Designing a minibinder against translation initiation factor IF-3

The starting design is a 68-residue helical minibinder that rests its first two helices against bacterial translation initiation factor IF-3.

Target sequence: MEDREVRINNRIRAREVRLIGVEGEQLGIVPFFEALRKAEEYGLDLVEVGSNANPPVCRIMDYGKFKYQRKKKQQEARRNQVVSQLKEVKIRYKTDEHDLQTKIRQARGFLMDGHKVKFLMYFRGREVAFVNLGHQTMERVAAEMMDVATLDKPPKMEGRQLAMYLASKGVVKRRPEGTDAEDED

Starting design: PPLSPAERARREERREFLLELIEIMVRQRGDRFTEDDVLEAVEIYEVMFDQDFDREEALAFWERLRRR

The binder's helix 1 runs from the target's I20 and V57 to its N52–N54 loop. Helix 2 lays nonpolar side chains against the target's V49, M61 and F66, and acidic ones against its R4, R70 and K73. All structures here are computed, so read every effect on binding as a prediction, not a measurement. Each mutant is compared with the parent sequence, the best design up to that point.

1. What does I24→Y do in helix 1, where the binder's isoleucine only grazes the target's R18 and A53? The modelled interface deteriorates sharply, and the mutant has no reliable placement on the target. Such light contacts do not explain the result, though there may be too little room for a ring.

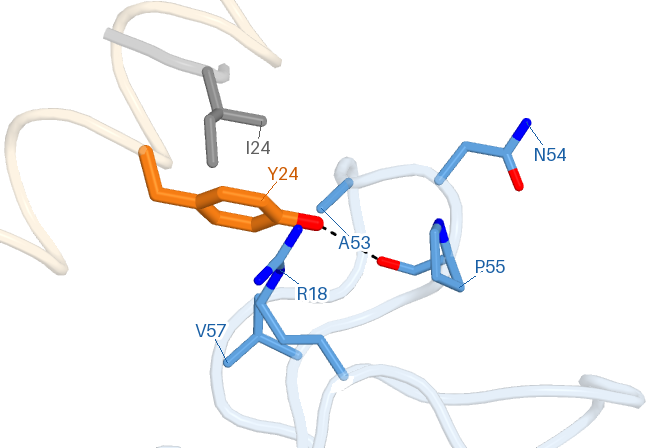
I24→Y beside the target's R18, A53, N54 and V57, with the old side chain gray, the new one orange and target residues blue. These views use one predicted model apiece and draw its polar contacts as dashes; a bond that most other predictions lack is treated as absent in the text.

2. The binder's I44, in helix 2, rests against the target's V49 and F66, while E56, in helix 3, has no steady contact. How do I44→K and E56→K fare together? The mutant is predicted to bind far more weakly, and its position becomes uncertain. Pushing a charge into a nonpolar patch at position 44 is the likelier cause, but the edits are not tested separately.

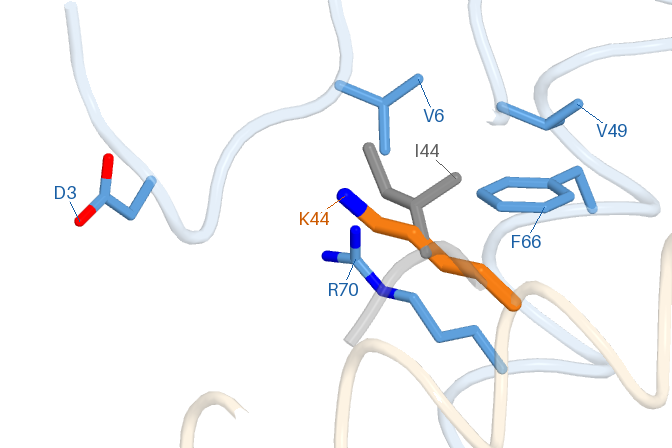
I44→K with the target's V49, F66 and R70.

3. The binder's E43, in helix 2, forms a salt bridge with the target's R70 and a hydrogen bond with Q74. What follows from E43→R? The edit is expected to reduce affinity greatly, and no dependable complex emerges. Arginine probably replaces attraction to R70 with repulsion.

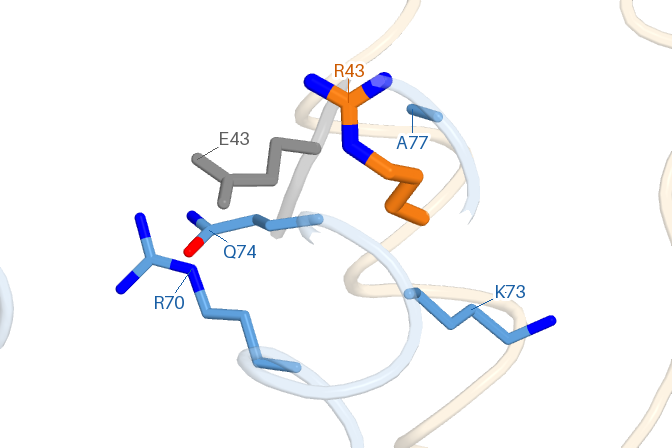
E43→R with the target's R70, K73 and Q74.

4. In helix 1, the binder's Q28 lies against the target's N54 and hydrogen-bonds to its backbone. What is the effect of Q28→V? It is computed to be strongly unfavorable, leaving the binding mode unresolved. Valine's side chain cannot hydrogen-bond to the loop, and its branched shape suits a helix less well, so either may contribute.

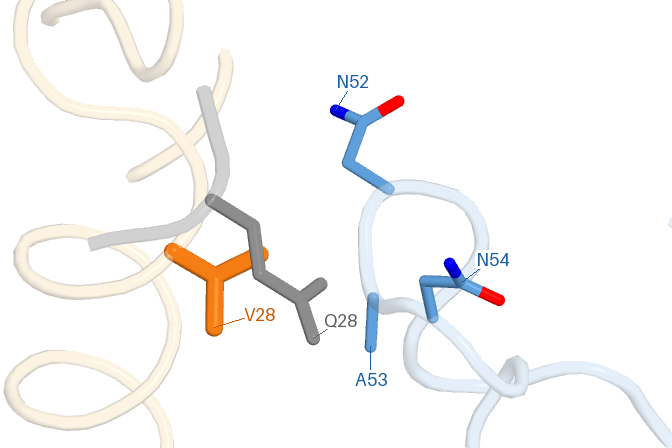
Q28→V with the target's N52, A53 and N54.

5. In helix 2, the binder's E46 forms a salt bridge with the target's K73, and F49 touches G24 and R59. What do E46→S and F49→Y do together? The modelled interface improves, and both edits enter the parent sequence. Y49 stays against G24 and hydrogen-bonds to its backbone, though it leaves R59. S46 only brushes K73, and the binder's L39 loses contact with the target's M1. The new hydrogen bond may outweigh these losses, but neither edit can be credited alone.

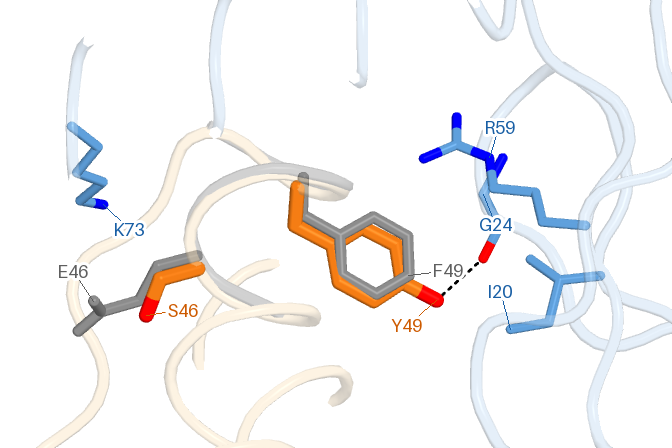
F49→Y and E46→S with the target's I20, G24, R59 and K73.

6. The binder's F17, in helix 1, sets its ring against the target's I20 and Q26. How does F17→S fare? It is predicted to weaken binding severely, and the mutant finds no convincing position. Serine is probably too small and polar to cover that surface.

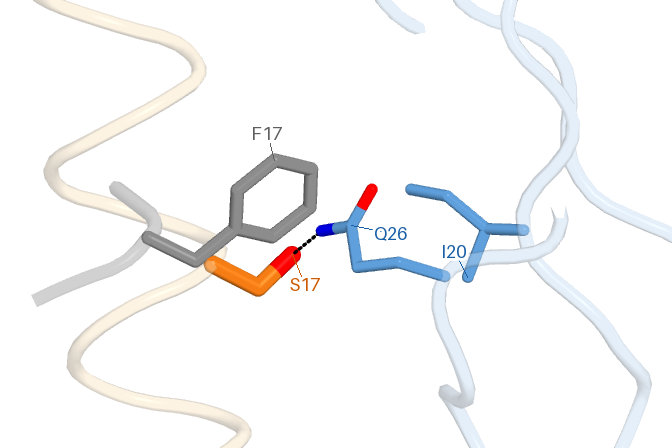
F17→S with the target's I20 and Q26.

7. What about F17→L, at the same spot against the target's I20 and Q26? This mutant is predicted to bind more weakly than the parent sequence. Leucine keeps Q26 but loses I20, and the binder's L21 loses its contact with the target's V57. Nonpolar character alone seems insufficient without the reach of the ring.

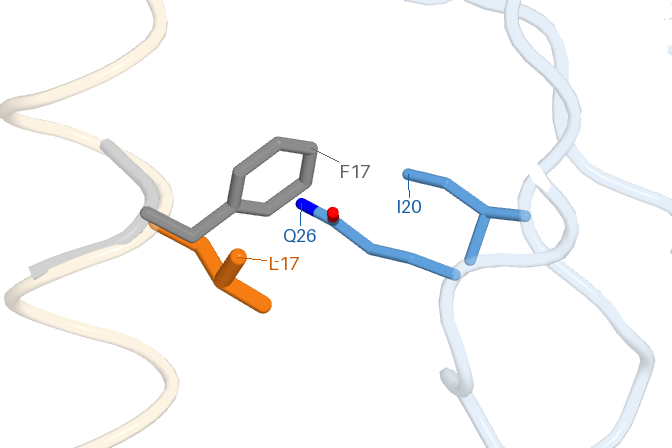
F17→L with the target's I20 and Q26.

8. The binder's D52, in the loop after helix 2, now makes only glancing contact with the target's K73. What does D52→Y change? Predicted binding stays about the same, and the edit is not kept. Y52 has no steady partner. Elsewhere the binder's E40 gains the target's M1, and the binder's M48 trades the target's I20 for M61. Position 52 appears to contribute little.

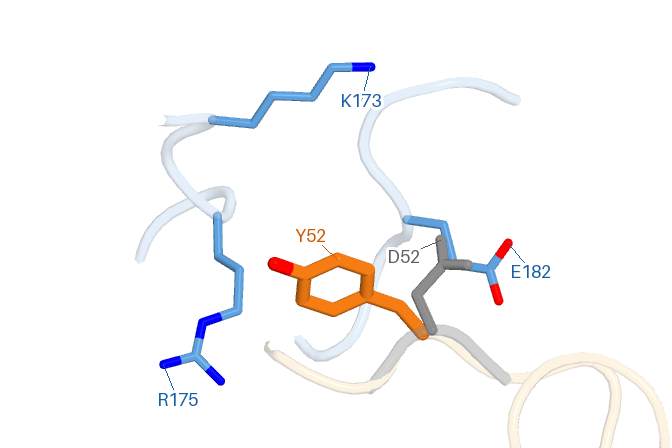
D52→Y with the target's K173, R175 and E182, the old binder overlaid on the new pose.

9. The binder's R29, in helix 1, hydrogen-bonds to the target's N52, while E43 engages R70 and Q74. What comes of R29→M with E43→V? The pair is computed to be highly unfavorable, with no trustworthy arrangement of the complex. Both edits remove polar groups that meet the target, and either or both could be responsible.

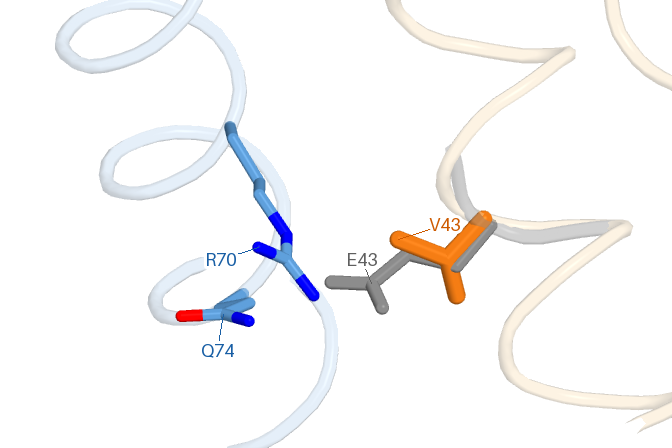
E43→V with the target's R70 and Q74, the mutant overlaid on the earlier design's pose.

10. In helix 2, the binder's Y45 lightly touches the target's I20 and V57. What does Y45→W do? It is expected to enhance affinity and joins the parent sequence. W45 makes light contact with the target's V49 and V57. The larger ring may fill this nonpolar space better, although the contacts alone show little reason for the gain.

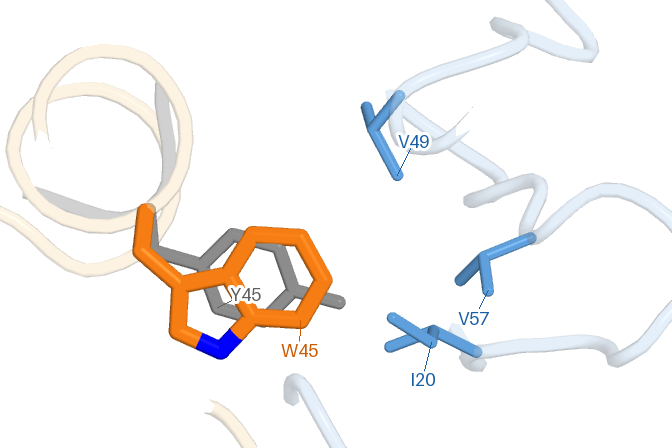
Y45→W with the target's I20, V49 and V57.

11. The binder's M25, in helix 1, leans on the target's N52 and A53. How does M25→S turn out? The mutant is predicted to bind more tightly and becomes the parent sequence. S25 keeps N52 and gives up A53, while the binder's E20 gains a salt bridge with the target's R18. A smaller side chain may let the helix settle into a position that allows this pairing.

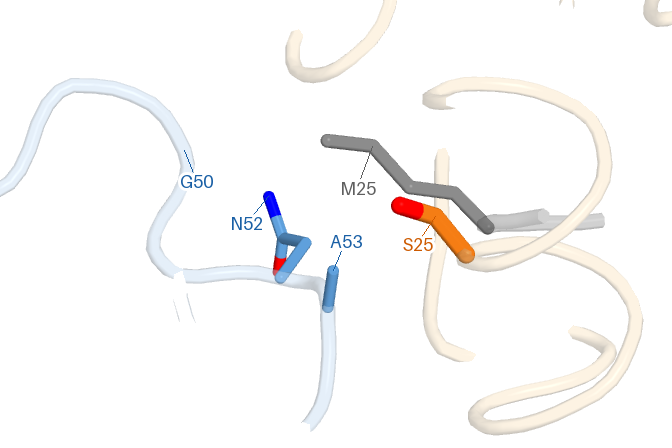
M25→S with the target's G50, N52 and A53.

12. The binder's E43 still meets the target's R70 and Q74. What happens with E43→D? Expected affinity is essentially unchanged, and the parent sequence keeps glutamate. The shorter aspartate retains the salt bridge with R70 but loses Q74, which suggests that the Q74 contact is dispensable.

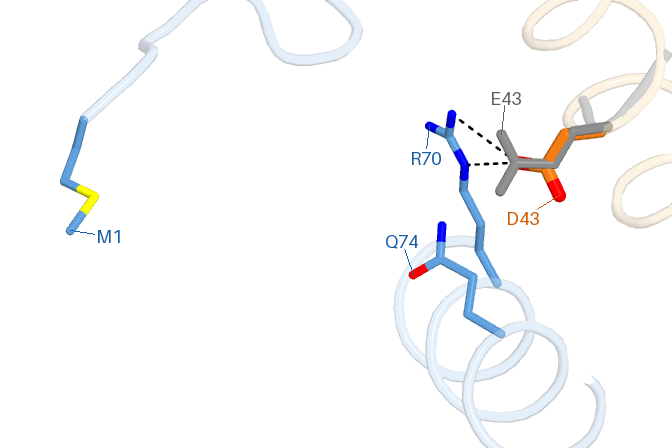
E43→D with the target's M1, R70 and Q74.

13. The binder's D36, early in helix 2, has no steady contact with the target. What is the effect of D36→Y? It is computed to be about neutral and is left behind. Y36 lies against the target's R4, but a contact this near the end of the target's chain may be too mobile to add much.

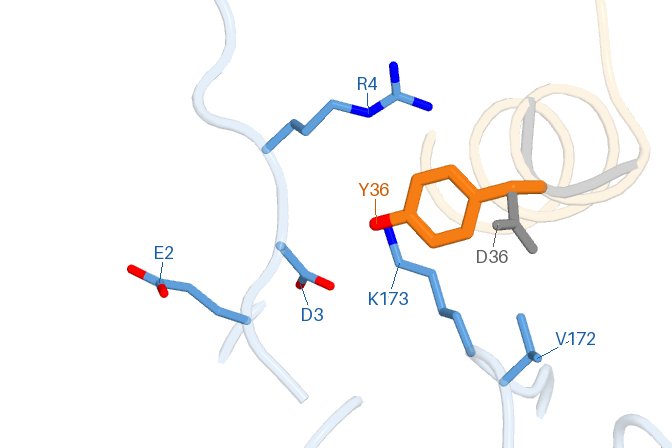
D36→Y with the target's E2, D3 and R4, the old binder overlaid on the new pose.

14. The binder's Q28 bonds to the backbone of the target's N54, and E43 to R70 and Q74. What do Q28→N and E43→Q do together? The modelled interface is about as good as before, and the parent sequence stands. N28 still touches N54 and now bonds to the backbone of N52, while Q43 hydrogen-bonds to the target's D3 and R70. Unless opposing effects cancel, hydrogen bonding seems sufficient at both positions, even without a negative charge at 43.

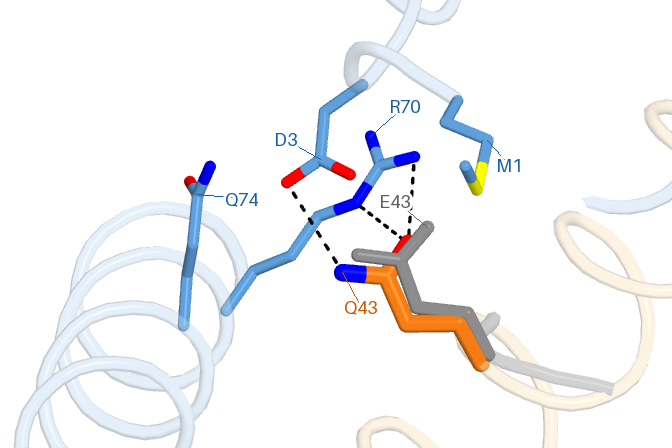
E43→Q with the target's M1, D3, R70 and Q74.

15. In helix 1, the binder's L21 skims the target's A53 and V57. How does L21→F fare? The mutant is predicted to bind about as tightly as the parent sequence and is not adopted. F21 rests against the target's G50, N52, A53 and V57, and the binder's I44 gains R70, but its W45 loses V49. The ring may take up space that W45 was using, offsetting the added contact.

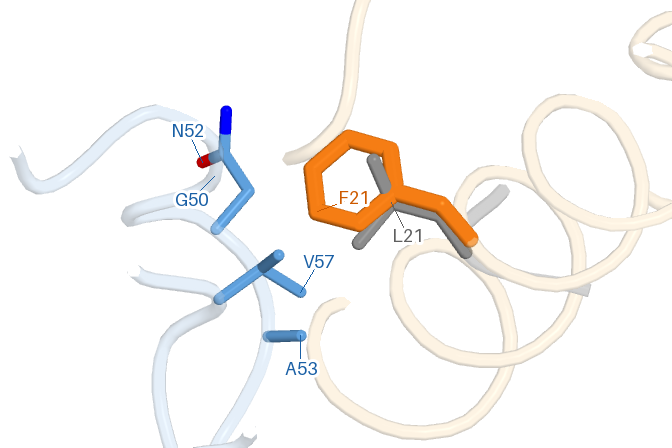
L21→F with the target's G50, N52, A53 and V57.

16. The binder's F17 now touches the target's R18, I20, Q26 and V57. What does F17→W do? The edit is predicted to weaken binding and is not kept. W17 retains R18, Q26 and V57 but loses I20, as leucine did. Phenylalanine's shape seems to fit against I20 better than the smaller or larger alternatives tried.

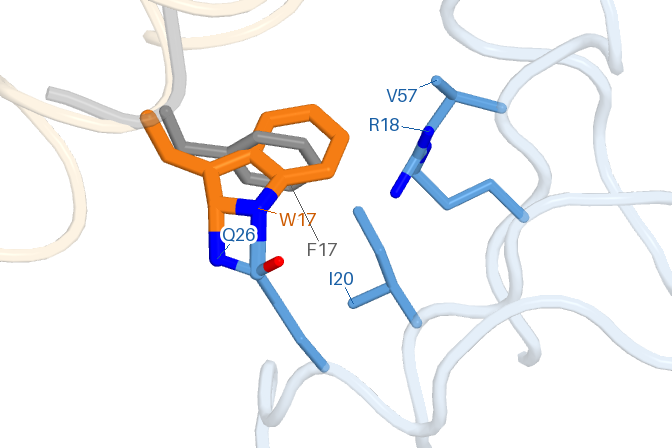
F17→W with the target's R18, I20, Q26 and V57.

The best design overall is the mutant from trial 11, which carries M25→S, Y45→W, E46→S and F49→Y. Its modelled interface is confidently placed, and it is predicted to bind far more tightly than the starting design.

Final design: PPLSPAERARREERREFLLELIEISVRQRGDRFTEDDVLEAVEIWSVMYDQDFDREEALAFWERLRRR

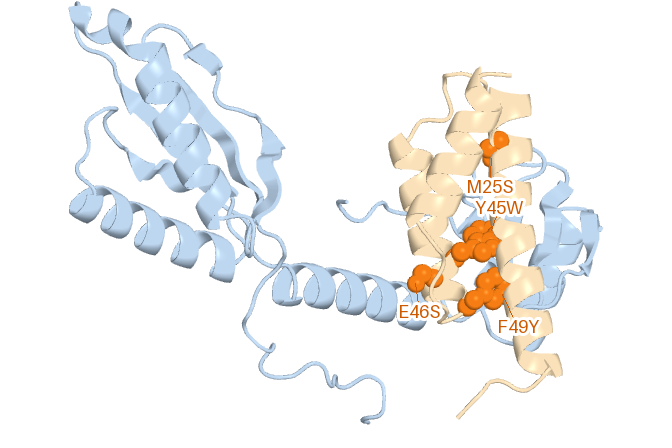
The final complex, with the target pale blue, the binder pale orange and side chains that differ from the start shown as orange spheres.

Against this target, the predictions favor a nonpolar center with polar partners around it. The binder's F17 covers the target's I20 and V57, and tryptophan is preferred to tyrosine at position 45, beside the target's V49. The binder's I44, V47 and M48 cover the surface around V49 and F66, although positions 47 and 48 are never varied. Tyrosine at 49, bonded to the backbone of the target's G24, is favored in combination with serine at 46.

Facing the target's N52–N54 loop, the predictions favor a small serine at binder position 25 and an amide at 28, with R29 retained beside N52. Position 43 appears to need an acid or an amide that can bond to the target's R70. In the final model, the binder's E20 also pairs with the target's R18, and its E40 with R4 and R70.

The edits to avoid are serine, leucine or tryptophan at 17, tyrosine at 24, valine at 28 and arginine at 43. Lysine at 44, methionine at 29 and valine at 43 are suspect too, though each is seen only alongside another edit. Aromatic rings at 21, 36 or 52 bring no predicted gain.